# Fitting a nanobody to a mixed charged and hydrophobic surface

Hydrophobic side chains favor burial, while charged ones need water or a partner. The mostly helical site studied here, on an AraC-type DNA-binding protein from Fodinibius, presented both kinds close together, and a nanobody had to accommodate them at once. All structures and binding changes came from a computational model's assessment of predicted interfaces, with nothing measured.

Target sequence: MNKQRQLASIGEALSILQDEVCHIITVQYWAQAVGYECSKKFSNVFRNEFGKRPQPVLISFRTRKAIALVRKSNLSNYEIAQKLKLRNEKGLYQFVKEQTGHSPTAIQNMVASDYQRLQKRLCNKISE

Starting nanobody: EVQLVESGGGLVQAGGSLRLSCVASGITSDYEVMAWYRQPPGNERDWVATIFDGFPFSADSVKGRFTVSRDNAKNTLYLQMNSLEPEDTATYYCWDFDVEIWGQGTLVTVSS

Residues were numbered sequentially along each chain, not by an antibody convention. Each candidate added mutations to the baseline, the best nanobody up to that point.

## 1. Phenylalanine 57 to isoleucine, aspartate 98 to asparagine

In CDR2, Phe57 rested against target Leu14 and Phe50; in CDR3, Asp98 formed a salt bridge with target Arg64. After both mutations, the binder was predicted to hold the target more loosely than the baseline did. No reliable pose emerged, but losing the ring, the charge or both could have been responsible.

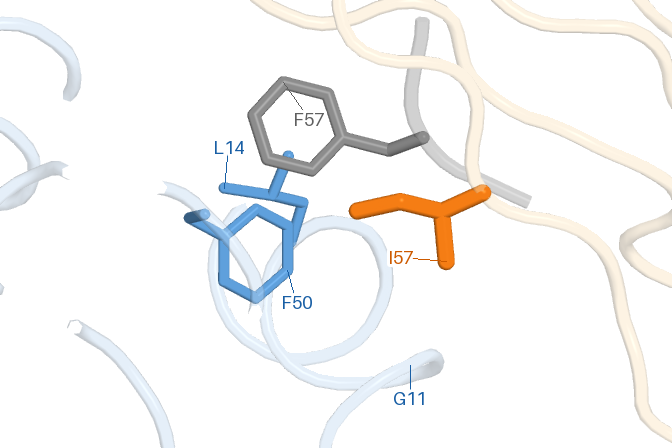
Phenylalanine 57 to isoleucine near target Leu14 and Phe50, with the old side chain gray, the new one orange and target residues blue. Dashes in these pictures mark polar contacts in a single prediction; the text follows the consensus of the predictions, so the two can differ.

## 2. Phenylalanine 97 to leucine, glutamate 100 to aspartate

In CDR3, Phe97 lay against target Val21, Phe61 and Arg64, while Glu100 paired with target Lys65 and Lys72. Predicted engagement fell relative to the baseline. The placement was uncertain; both replacements were smaller and perhaps fell short of their partners.

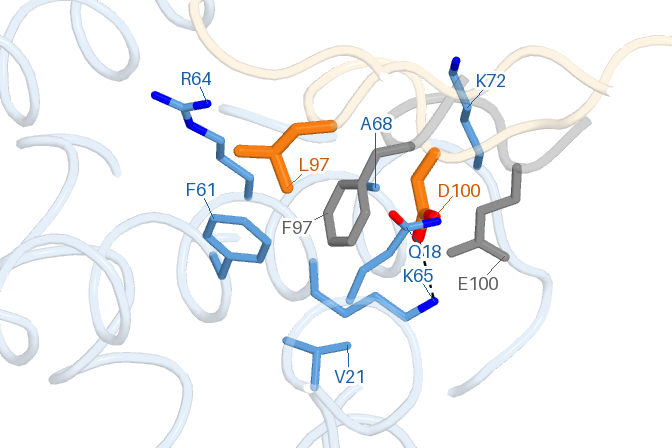
Phenylalanine 97 to leucine and glutamate 100 to aspartate near target Phe61, Arg64, Lys65 and Lys72.

## 3. Tyrosine 31 to tryptophan

Tyr31 in CDR1 touched target Lys120 and Cys123 and made a backbone hydrogen bond to target Arg64. The mutation yielded a binder expected to grip less firmly than the baseline. Without a dependable pose, crowding by the larger ring remained a guess.

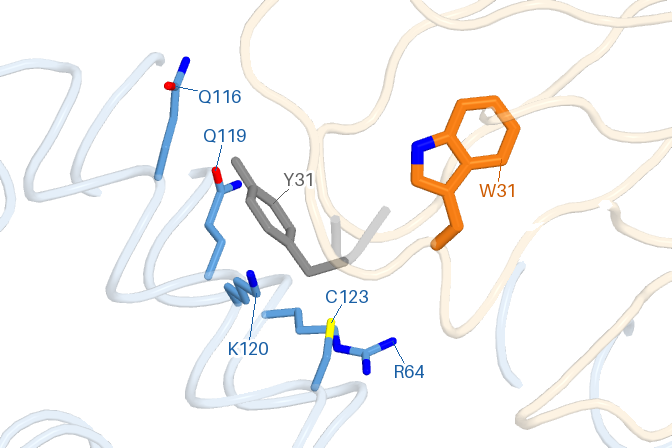
Tyrosine 31 to tryptophan near target Arg64, Lys120 and Cys123.

## 4. Aspartate 53 to tryptophan, aspartate 98 to histidine

Asp53 in CDR2 contacted target Cys123 and Ile126, and Asp98 paired with target Arg64. Once both were replaced, the nanobody became a much weaker predicted binder, with no trustworthy pose. Added bulk may have hurt, and this was another setback involving loss of the charge at position 98.

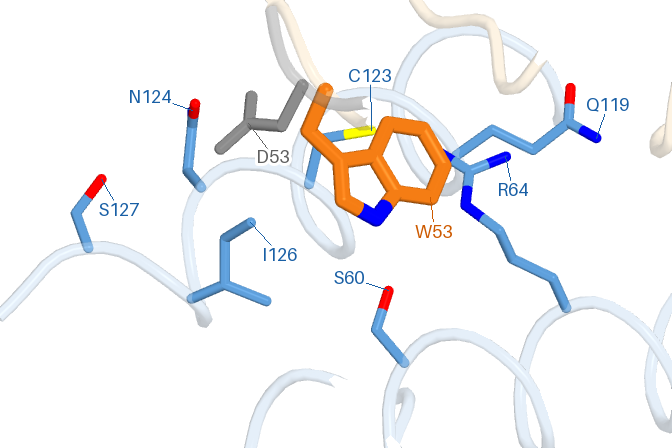
Aspartate 53 to tryptophan, overlaid on the earlier pose, near target Arg64, Cys123 and Ile126.

## 5. Threonine 50 to aspartate, phenylalanine 57 to leucine

Thr50 in CDR2 hydrogen-bonded to target Gln18 and shared target Leu14 with Phe57. After these mutations, the modelled hold was far looser than the baseline's. The pose was unresolved, though burying a carboxylate beside a leucine would plausibly be costly.

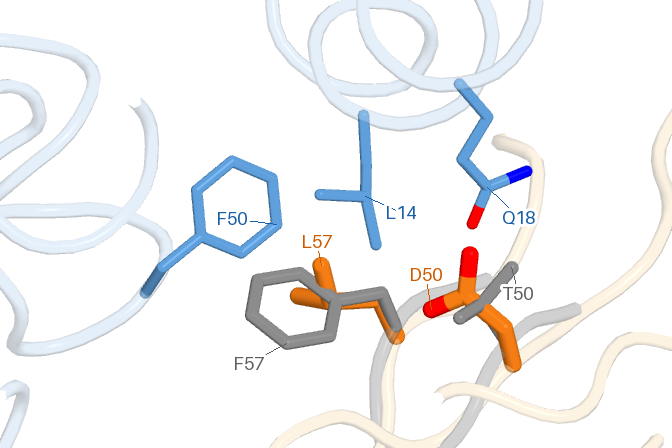
Threonine 50 to aspartate and phenylalanine 57 to leucine, overlaid on the earlier pose, near target Leu14, Gln18 and Phe50.

## 6. Threonine 28 to glutamate

Thr28 in CDR1 only grazed target Gln116. Predicted engagement improved, and this candidate became the baseline.

Glu28 formed a salt bridge with target Arg71 and leaned against target Lys72. Its neighbors engaged too: Ile27 met target Ala112, Ser29 made a backbone hydrogen bond to target Gln116, and Asp30 paired with target Arg64. A longer, acidic side chain apparently reached a basic patch and helped seat the loop.

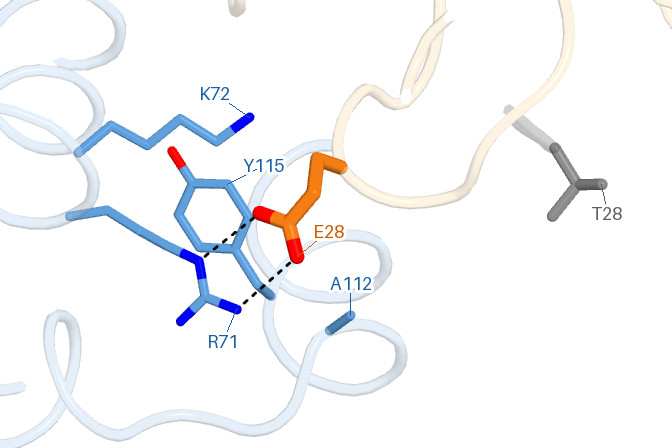
Threonine 28 to glutamate, with the old binder overlaid on the new pose, near target Arg71 and Lys72.

## 7. Serine 29 to isoleucine, phenylalanine 57 to leucine

Ser29 had its backbone bond to target Gln116, and Phe57 covered target Leu14 and Phe50. The pair yielded a binder predicted to grip about as firmly as the baseline, which was retained.

Leu57 kept both hydrophobic partners, while Ile29 made no lasting contact. Glu28 traded target Arg71 and Lys72 for a hydrogen bond to Gln116, and binder Tyr31 engaged target Arg64 and Gln119. These gains may have offset the losses.

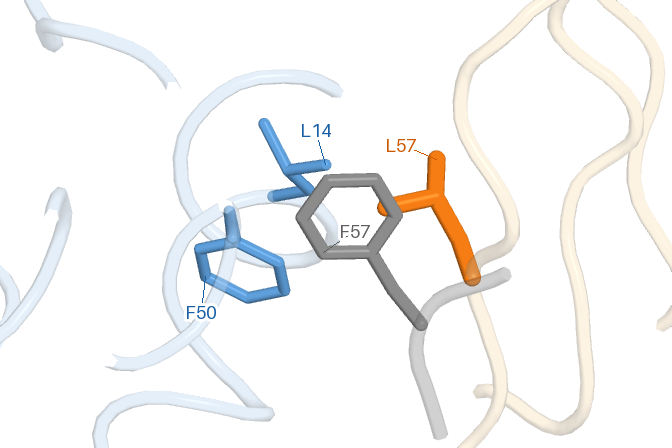
Phenylalanine 57 to leucine near target Leu14 and Phe50.

## 8. Aspartate 53 to glycine, valine 99 to aspartate

In this baseline, Asp53 paired with target Arg64 and touched Cys123, while Val99 in CDR3 brushed target Lys72. With both mutations, the nanobody became a much tighter predicted binder and the new baseline.

Asp99 formed a salt bridge with target Lys72. Gly53 gave up its position's salt bridge, but neighboring Phe52 gained contact with target Arg64 and Cys123. The new ion pair, extra room for that ring, or both could have explained the gain.

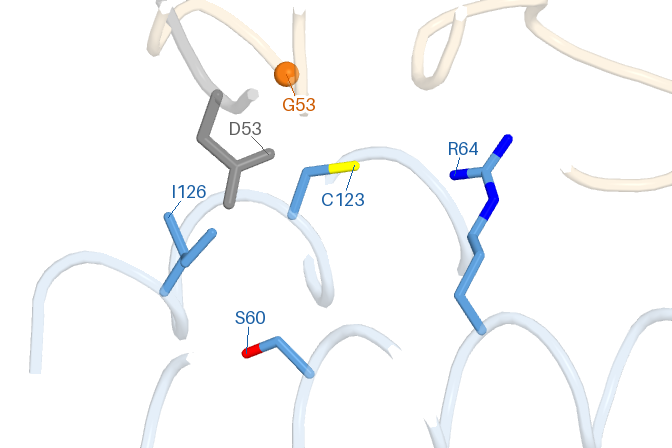
Aspartate 53 to glycine near target Ser60, Arg64, Cys123 and Ile126.

## 9. Serine 29 to tyrosine, phenylalanine 57 to leucine

Ser29 still bonded to target Gln116, and Phe57 now reached target Ile126 as well as Leu14 and Phe50. After these mutations, the binder was expected to hold far more loosely than the baseline.

Tyr29 only skimmed target Gln116, Leu57 missed target Ile126, and binder Asp30 lost its backbone bond to target Gln119. Leucine had been tolerated in candidate 7, so the cost probably came from tyrosine or from Phe57's wider role in this baseline.

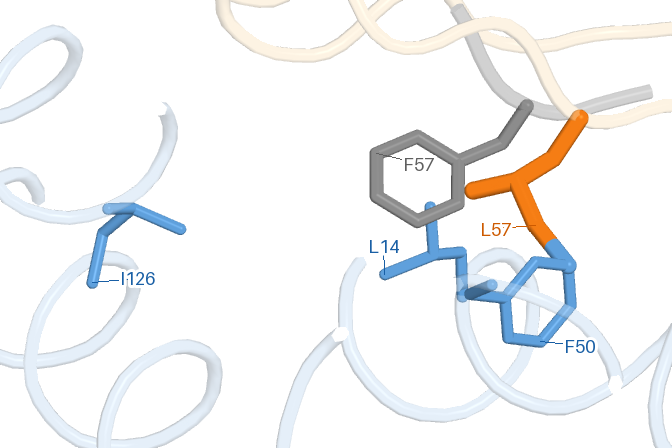
Phenylalanine 57 to leucine near target Leu14, Phe50 and Ile126.

## 10. Phenylalanine 55 to isoleucine

Phe55 in CDR2 lay against target Lys52. Predicted engagement dropped sharply relative to the baseline.

Ile55 touched target Ile126 instead, while binder Phe57 lost that contact and binder Phe52 left target Arg64. The flat ring may have both covered the lysine's hydrocarbon stem and positioned the neighboring aromatics, which a branched side chain did poorly.

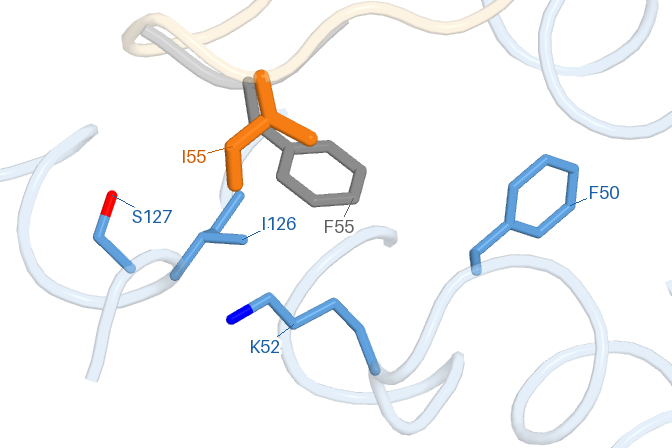
Phenylalanine 55 to isoleucine near target Lys52 and Ile126.

## 11. Glutamate 32 to aspartate, serine 58 to tyrosine

Glu32 in CDR1 paired with target Lys120, and Ser58 in CDR2 scarcely met target Gly11. The mutations yielded a binder with a firmer predicted grip, which became the baseline.

Asp32 kept the salt bridge, Tyr58 only brushed target Gly11 and Phe50, and binder Ser29 gained a hydrogen bond to target Gln119. The shorter acid may have drawn CDR1 closer, but these small contact changes did not establish which mutation helped.

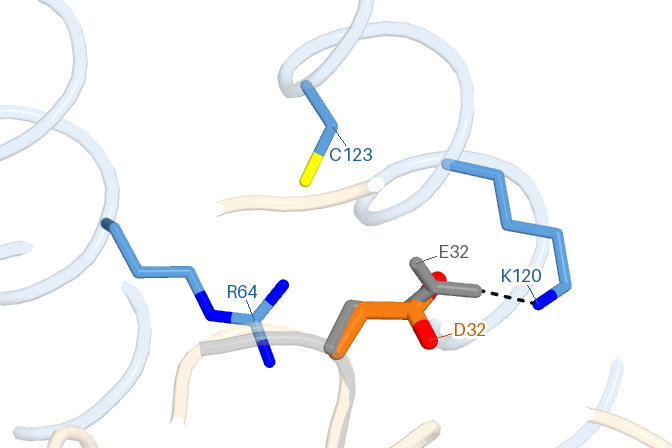
Glutamate 32 to aspartate near target Arg64, Lys120 and Cys123.

## 12. Tryptophan 95 to isoleucine, glutamate 100 to lysine

In CDR3, Trp95 rested on target Gln18, and Glu100 paired with target Lys65. Once these mutations were introduced, the nanobody became a far weaker predicted binder than the baseline.

The pose shifted, and CDR1 lost backbone bonds to target Gln116 and Gln119. Ile95 found no stable partner, and Lys100 hardly reached target Asp19. Charge reversal beside a lysine and loss of the broad ring were both plausible causes.

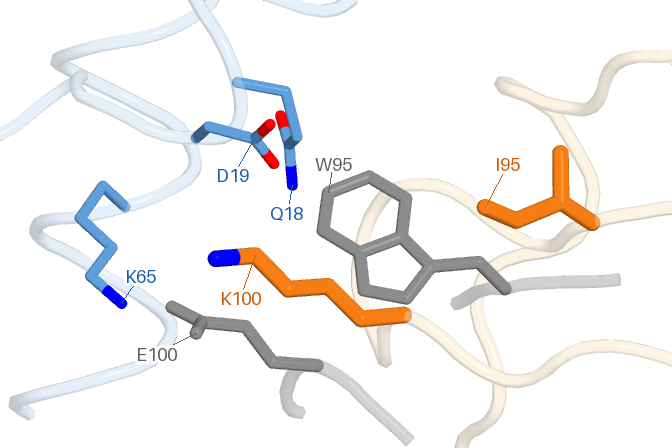
Tryptophan 95 to isoleucine and glutamate 100 to lysine near target Gln18, Asp19 and Lys65.

## 13. Aspartate 32 to glutamate, glycine 53 to glutamate

Asp32 paired with target Lys120, while Gly53 made only faint contact with target Cys123. After both mutations, the modelled hold was looser than the baseline's.

Glu32 kept the salt bridge, and Glu53 gained one with target Arg64 plus a hydrogen bond to target Ser60. However, binder Ile27 and Ser29 lost hydrogen bonds to target Gln116 and Gln119, respectively. The longer side chains may have bought local contacts at the expense of overall fit.

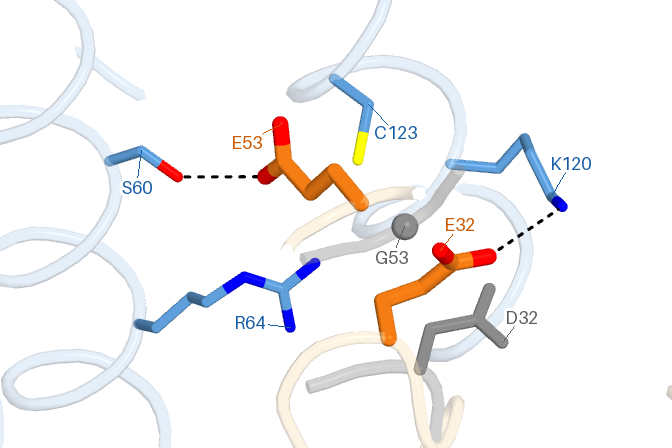
Aspartate 32 to glutamate and glycine 53 to glutamate near target Ser60, Arg64 and Lys120.

## 14. Valine 33 to leucine, phenylalanine 52 to asparagine

Val33 in CDR1 touched target Arg64, and Phe52 in CDR2 nestled among target Ser60, Phe61, Arg64, Cys123 and Ile126. Predicted engagement declined relative to the baseline.

Leu33 added contact with target Phe61, while Asn52 hydrogen-bonded to target Ser60 and otherwise retained only Ile126. A small polar group probably could not replace the surface buried by the ring.

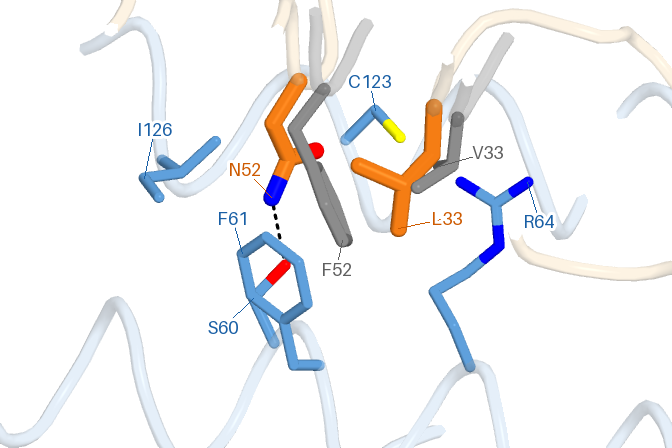
Valine 33 to leucine and phenylalanine 52 to asparagine near target Ser60, Phe61, Arg64 and Ile126.

## 15. Phenylalanine 97 to glycine

Phe97 contacted target Val21, Phe61, Arg64 and Lys65, with a backbone hydrogen bond to the last. The mutation yielded a binder predicted to grip far less firmly than the baseline. No credible pose remained. Glycine likely left a hydrophobic gap and made CDR3 more flexible, consistent with the milder setback involving leucine here.

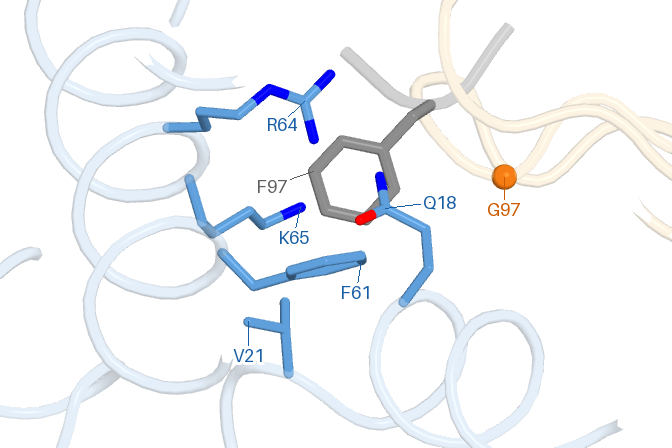
Phenylalanine 97 to glycine near target Val21, Phe61, Arg64 and Lys65.

## 16. Aspartate 30 to histidine, phenylalanine 52 to serine

Asp30 in CDR1 paired with target Arg64 and made a backbone bond to Gln119, while Phe52 occupied the patch around target Phe61 and Ile126. With these mutations, the nanobody became a much weaker predicted binder than the baseline.

Both new residues made only glancing contacts, the pose moved, and binder Glu28 lost target Arg71. Removing an ion pair and a hydrophobic anchor together probably unseated the loops.

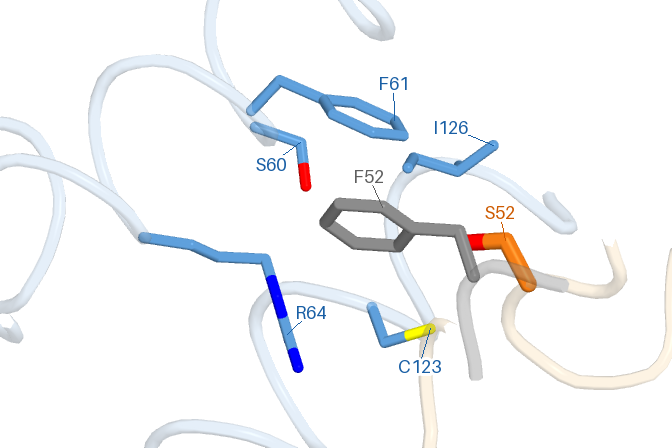
Phenylalanine 52 to serine near target Phe61, Arg64, Cys123 and Ile126.

## What the target favored

Candidate 11 was the best overall, with a confidently modelled interface and much stronger predicted binding than the start. It carried Glu28, Asp32, Gly53, Tyr58 and Asp99.

Final nanobody: EVQLVESGGGLVQAGGSLRLSCVASGIESDYDVMAWYRQPPGNERDWVATIFGGFPFYADSVKGRFTVSRDNAKNTLYLQMNSLEPEDTATYYCWDFDDEIWGQGTLVTVSS

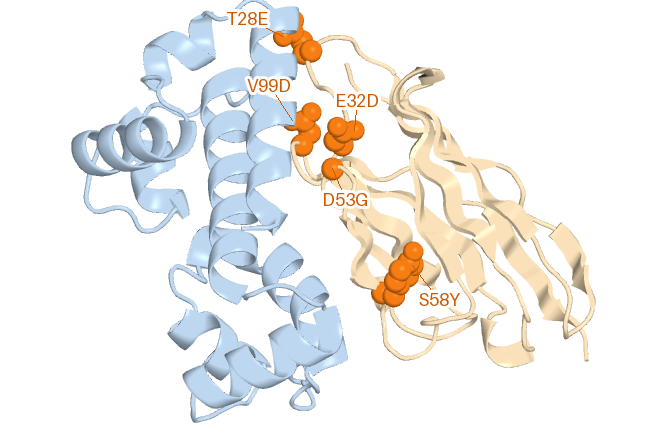
The final complex, with the target pale blue, the binder pale orange and side chains differing from the start as orange spheres.

The predictions favored an aromatic core. Binder Phe97 covered target Val21 and Phe61, Phe52 spanned target Phe61 to Ile126, and Phe55 lay along target Lys52; single mutations supported the rings at 55 and 97 most directly. Phe57 covered target Leu14 and Phe50, although leucine was tolerated there in one background. Binder Tyr37, Thr50 and Trp95 surrounded target Gln18.

Around this core, the predictions favored acids facing the target's basic residues: Glu28 at Arg71, Asp30 and Asp98 at Arg64, Asp32 at Lys120, Asp99 at Lys72 and Glu100 at Lys65. Only Glu28's benefit was isolated. Small residues at binder positions 29 and 53 accompanied the best fit, with Ser29 bonding to target Gln116 and Gln119.

The computed results argued against shrinking the core rings, neutralizing or reversing the paired acids at 30, 98 and 100, placing charge at 50, and adding bulk at 31 or 53, though much of this evidence came from paired mutations. A new salt bridge did not guarantee tighter predicted binding when neighboring contacts were lost.